Interviewer: A lysine stands out at this site, in a loop beside a helix of methylated-DNA--protein-cysteine methyltransferase, a DNA repair protein from Bacillota.

The target is: MYYDEVDSPLGTITLIGDQTNLFSLFYGTFIENQMDVINWCQKHGLPTDMTQSSNHFTSAIHQLDEYFQGKRQTFSISYQLFGTTFQKKVWHALIKNVPFGDIWSYKDLAEQVGSPKAVRAIGGAMNKNPISIIVPCHRVIGTSGKLVGYGSGVDKKQYLLQLEKGKS

The starting binder, a nanobody, is: EVQVVESGGGLVQPGGSLRLSCAASGFTLGGYNYSMGWYRQAPGNQHERVAIILGLGVEYYPDSVKGRFTISRDNAKNTGYLQMNSLKSEDTAVYYCAAAPVYPDGEDYWGQGTQVTVSS

Backbone model:
């Protein structure tokens, strides 16, 4: 397993993956999150030994830099999602249906995944998003505009939404 | 006490314009801590969001009103607005203002609504 860190306007971002695929993207350093990363890898049957390597993340880091500069709206990064069948359905629906510069409500997302009464379960899936930014959980808001449900904090959600509308 | 109060509704002909106001008290509407939105409900329909301005000032509109409706804030008056142009009969509804804290530990505040009727 490989990891690397990249600086961003939202602080350090850590990338986790193998030789081919990105598995996780989260805010904070590897050291700050090391135990959580090990536990997450064990849960999903992944190796837990980590080697720092920028070579495995060159394209992803470049695309993230372009995104934070406002020059990129879509990602072409090879990734693999680990989670329950329901969680992956939610994450794929976001990637497919909520493009750069748009927002959905939790209700819109619940209707898309065929479970209109599952708003609470969707909140759980949003908190478990393994690949921040690329899986665009920051684009989902409460019915009244409340910015709850982003596992990395409301300030980061506001920043990303502002960036995507050209106001960063 | 935190509240929002709508005004500016009324009867207007198709193609006309109205400006709705949302007067806030008990909090600063134009600060980073609150989002403000306009919603409408016609009889027999669900609430539809027609405009929202988030705490840092980004705006979103559904396709049904995009290009016709504009949300804004006046920080000096602690008041939000919905400018509605090129009104259609389909825009007839009760319009609600809502303010929501950006952070999870506050309550949403909804106004009582103001009637907009678009009719010849």

How do they meet?

Designer: That lysine is the target's Lys146. The binder's CDR3 lies along its loop, while CDR2 meets the helix around target Gln162. Numbering is sequential along each chain, with no antibody scheme. Every structure and binding outcome here is computed rather than measured.

Interviewer: Does L56G/Y60F/G106H/D108K make it bind better?

Designer: No, predicted binding is far worse, with no reliable bound arrangement. Binder Asp108 originally forms a salt bridge with target Lys146, so lysine there could bring repulsion. Glycine also removes the binder's Leu56 side chain from target Gln158 and Gln162. With four substitutions together, none can be singled out.

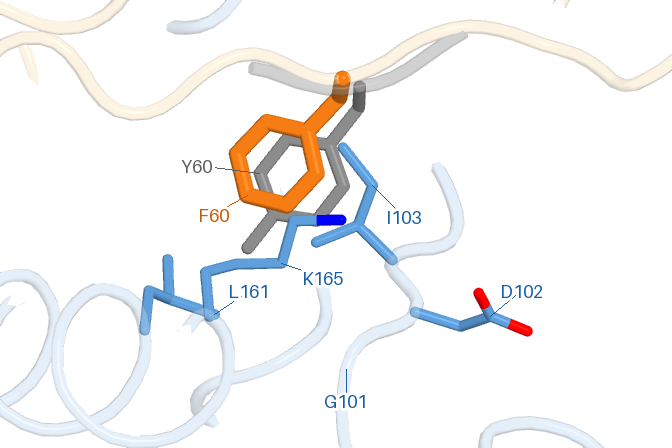
Y60F overlaid on the earlier pose, with the old side chain gray, the new one orange, and target residues including Asp102, Ile103 and Lys165 blue. Each close-up shows one of several predicted models, with close polar atoms joined by dashes; some don't hold up in repeat predictions, and the text doesn't count them.

Interviewer: Does I52Y/V102I damage the interface?

Designer: Yes, binding is predicted to suffer, and the mutant's placement is uncertain. In the starting design, which stays the current lead, binder Ile52 only grazes the target around Ile141 and Gly145, while binder Val102 pairs backbones with target Leu147. Both side chains grow, but the contacts don't explain the decline.

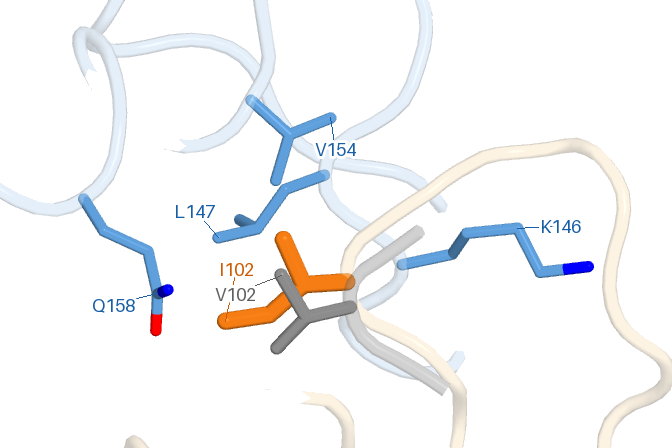
V102I overlaid on the earlier pose, near target Leu147, Val154 and Gln158.

Interviewer: True or false: S35N/G55D/V102T/Y103F binds about as well as the current lead?

Designer: False; it is predicted to bind far worse and finds no dependable position. Threonine puts a polar group where binder Val102 rests against target Leu147, and phenylalanine removes the hydroxyl from binder Tyr103, a hydrogen-bond partner of target Asp155. Either might hurt, as might the other two substitutions.

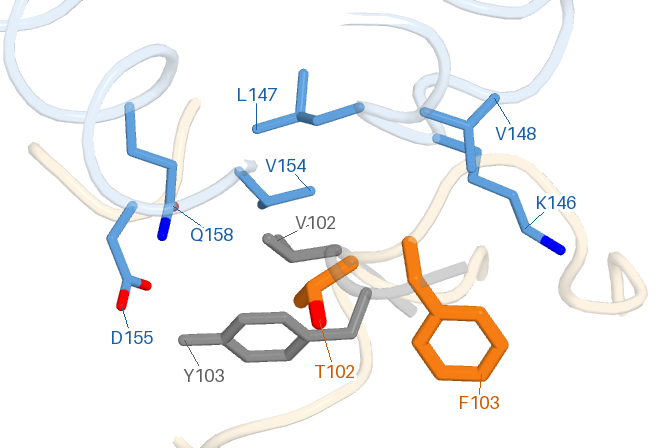
V102T/Y103F overlaid on the earlier pose, near target Leu147, Val154 and Asp155.

Interviewer: Does I52Y/V58A/V102I/D108E improve binding?

Designer: Yes, predicted binding goes up, and this becomes the current lead. Binder Tyr52 now lies against target Ile103, Ile141 and Gly145, hydrogen-bonding to that glycine's backbone. Binder Ala58 gains a backbone hydrogen bond to target Gln162, binder Ile102 reaches target Gln158, and binder Glu108 keeps the salt bridge while adding packing against target Lys146.

Since I52Y/V102I alone fares worse, V58A, D108E or both make the difference, perhaps by letting the larger residues settle in.

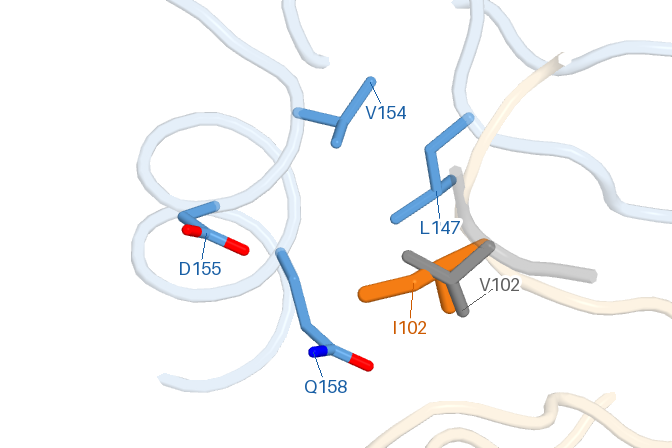
V102I beside target Leu147, Val154, Asp155 and Gln158.

Interviewer: Does P104E harm the interface?

Designer: No, it is expected to benefit binding, and it carries forward. Like the proline, binder Glu104 touches target Val148 and makes a backbone hydrogen bond to target Lys146. Unchanged contacts can't explain the gain, though a negative charge near that lysine may help.

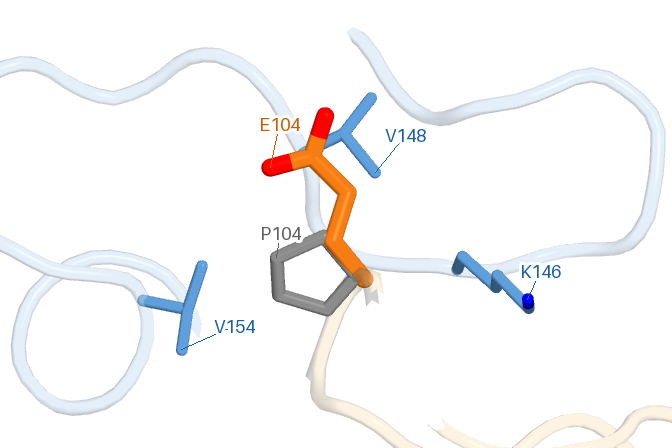
P104E beside target Lys146, Val148 and Val154.

Interviewer: Y103F/G106P and the current lead bind about equally. True or false?

Designer: False; modelled binding is far worse, with no trustworthy placement. In the lead, binder Tyr103 leans on target Val154, and the backbone of binder Gly106 hydrogen-bonds to target Lys146. Proline could distort that backbone, but its effect can't be separated from losing the tyrosine's hydroxyl.

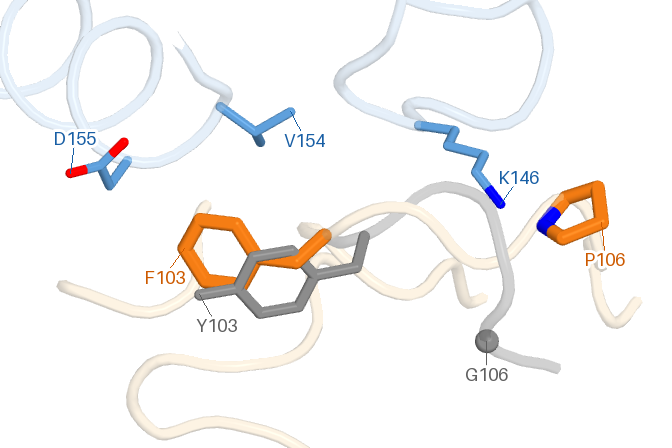
Y103F/G106P with target Lys146, Val154 and Asp155.

Interviewer: Does L54Q/G57D/P101W/I102Y strengthen binding?

Designer: No, it is predicted to bind far worse, and no convincing complex forms. Binder Leu54 ordinarily covers target Leu161 and Gln162, while binder Ile102 fits among target Leu147, Val154 and Gln158. Making the first polar and putting two large rings into CDR3 plausibly spoils that fit.

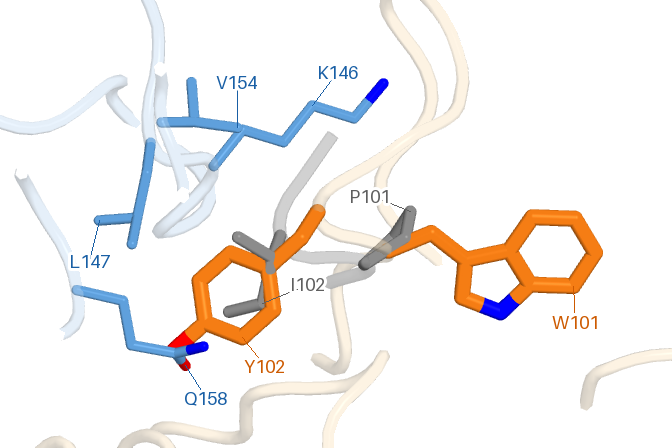
P101W/I102Y overlaid on the earlier pose, near target Lys146, Leu147, Val154 and Gln158.

Interviewer: Would P101I damage the interface?

Designer: Yes, predicted binding suffers greatly, and the binder's position becomes unclear. Binder Pro101 sits against target Lys146, just before the residue that pairs backbones with target Leu147. A bulky, branched hydrophobic side chain may suit that spot poorly.

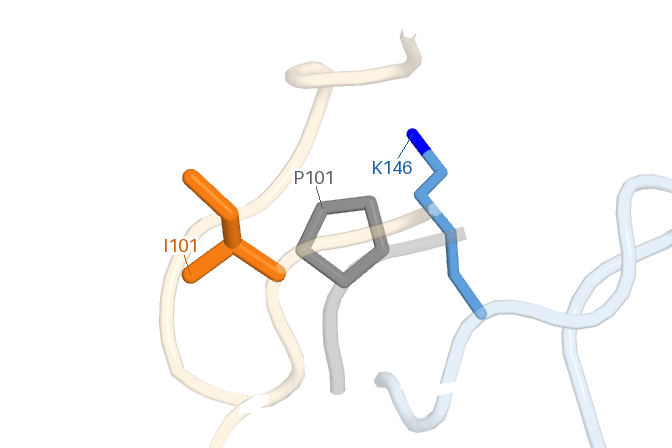
P101I with target Lys146.

Interviewer: True or false: Y32R/Y52I leaves binding about the same?

Designer: False; the mutant is predicted to bind worse. Binder Tyr32 packs and hydrogen-bonds with target Gln158, which arginine hardly reaches. Restoring binder Ile52 gives up close packing on target Ile103 and Ile141, plus the bond to target Gly145. Together these losses seem to outweigh gains elsewhere, including a salt bridge from binder Glu108 to target Lys146.

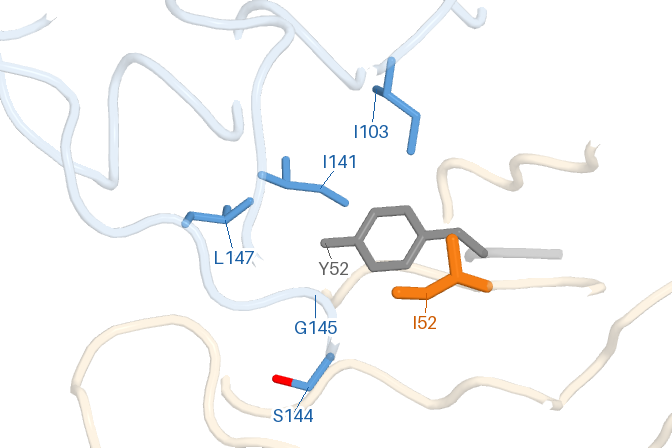
Y52I beside target Ile103, Ile141, Ser144 and Gly145.

Interviewer: Does N33Y make it bind better?

Designer: No, computed binding is far worse. Neither side chain at binder position 33 keeps a steady hold on the target. Elsewhere, binder Gln46 loses target Lys107, and binder Arg49 trades target Ile103 for Ile141. The effect may be indirect, through CDR1's shape; local contacts don't explain it.

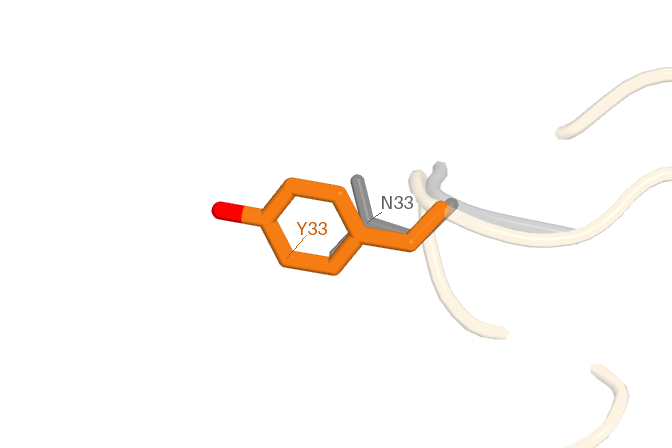
N33Y, with no target residue close enough to draw.

Interviewer: Does G55H/L56E/E59Y/P101Q hurt the interface?

Designer: Yes, binding is expected to suffer badly, with no clear docking position. Binder Leu56, which lies against target Gln162 and Lys167, becomes charged, and the neighbouring glycine gains a ring. That could disturb CDR2, but binder Pro101 beside target Lys146 changes too, so the cause is unresolved.

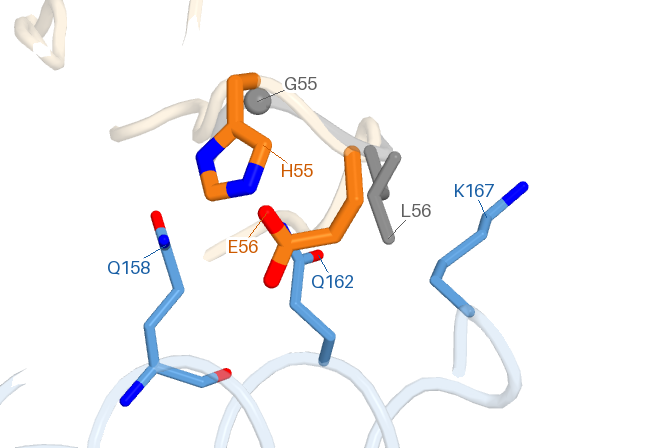
G55H/L56E overlaid on the earlier pose, near target Gln158, Gln162 and Lys167.

Interviewer: Y52I/A58V/E104G/E108D binds about as well as the current lead. True or false?

Designer: False; predicted binding is far worse. Binder Ile52 only brushes the patch that tyrosine covers, binder Val58 lacks the backbone bond to target Gln162, and binder Gly104 loses target Lys146 and Val148. Binder Asp108 makes a salt bridge with that lysine, which apparently can't compensate.

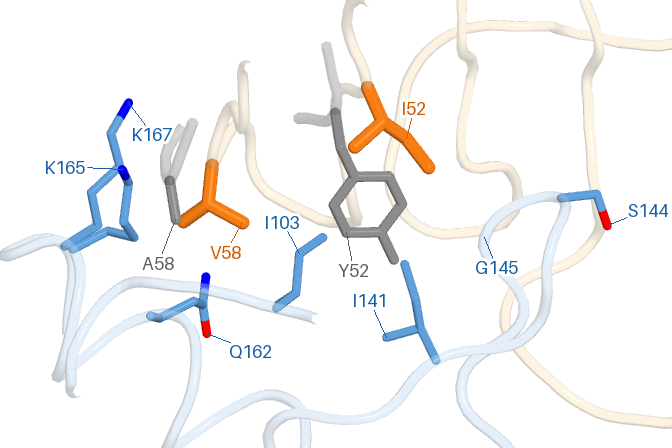
Y52I/A58V with target residues including Ile103, Ile141, Gly145 and Gln162.

Interviewer: Does S35T/G57R/E104V/E108Q raise affinity?

Designer: No, predicted affinity falls steeply, and the complex is poorly defined. The binder loses two negative charges near target Lys146 and gains an arginine near target Lys167, possibly an electrostatic mismatch. Threonine might also upset binder Ser35's hydrogen bond to the backbone of target Gly145.

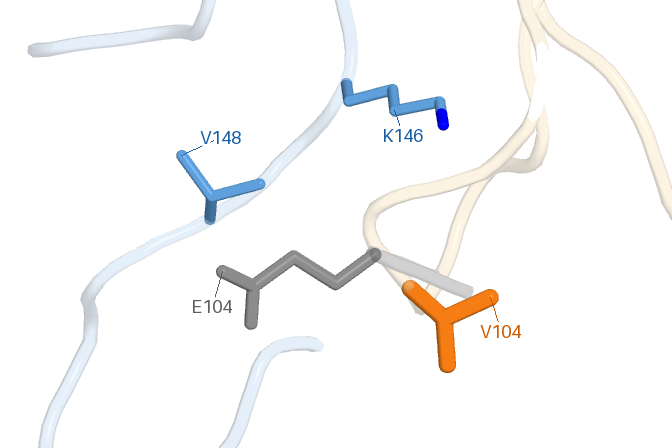
E104V overlaid on the earlier pose, near target Lys146 and Val148.

Interviewer: Would P101N/E107D damage the interface?

Designer: No, it is predicted to benefit binding, and both substitutions join the current lead. Binder Asn101 touches target Lys146 more lightly than proline does, while binder Asp107 just reaches that lysine, where glutamate has no steady contact. Such faint contacts don't explain the gain. Small polar residues may suit this loop, but neither substitution is isolated.

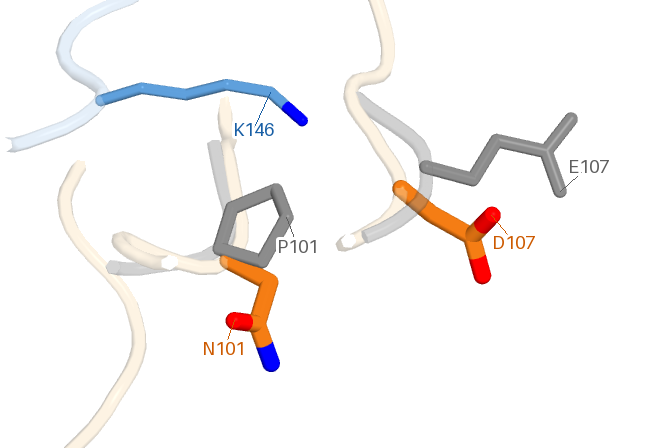
P101N/E107D beside target Lys146.

Interviewer: True or false: A58Q binds about as well as the current lead?

Designer: False; it binds far worse in the prediction. Binder Gln58 still meets target Gln162 and Lys165 but loses alanine's backbone hydrogen bond. Binder Leu54, Tyr60 and Ile102 also lose packing along that helix. Valine lacks the same bond, suggesting that a small side chain lets CDR2 sit closer.

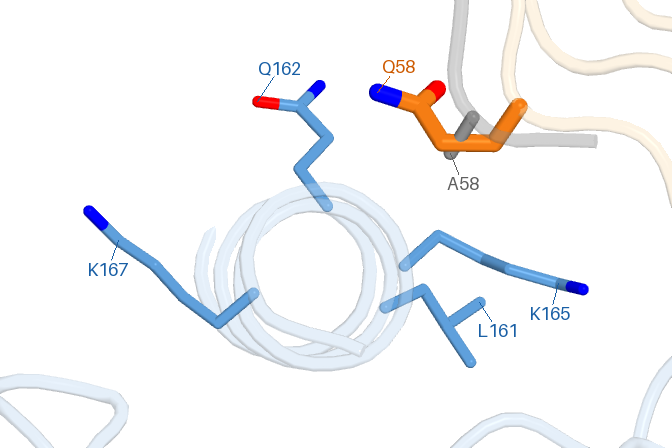
A58Q beside target Leu161, Gln162, Lys165 and Lys167.

Interviewer: Which design comes out best overall?

Designer: The one carrying I52Y/V58A/P101N/V102I/P104E/E107D/D108E. It is predicted to bind far better than the start, with a confidently modelled interface.

Its sequence is: EVQVVESGGGLVQPGGSLRLSCAASGFTLGGYNYSMGWYRQAPGNQHERVAYILGLGAEYYPDSVKGRFTISRDNAKNTGYLQMNSLKSEDTAVYYCAAANIYEDGDEYWGQGTQVTVSS

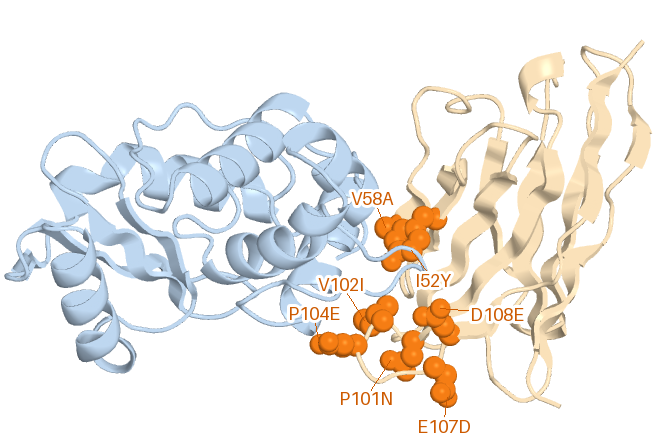
The whole final complex, with the target pale blue, the binder pale orange, and side chains that differ from the start as orange spheres.

Interviewer: What does this target want from a binder?

Designer: The predictions favor a CDR3 that surrounds target Lys146 with backbone hydrogen bonds, from binder Tyr103, Glu104 and Gly106, and with acidic side chains nearby. Binder Glu108 also hydrogen-bonds to target Ser144. A moderately sized hydrophobic residue, binder Ile102, pairs backbones with target Leu147, while binder Tyr103 offers a ring to target Val154 and a hydrogen bond to target Asp155.

In CDR2, they favor tyrosine at 52 against target Ile103, Ile141 and Gly145, together with a small residue at 58, and with binder Leu54 and Tyr60 packed along the helix.

They disfavor glutamine at binder position 58, isoleucine at 101 and tyrosine at 33, each shown by a single substitution. Removing acids near target Lys146, replacing binder Gly106 and dropping binder Tyr103's hydroxyl also look risky, though that evidence comes only from combined substitutions.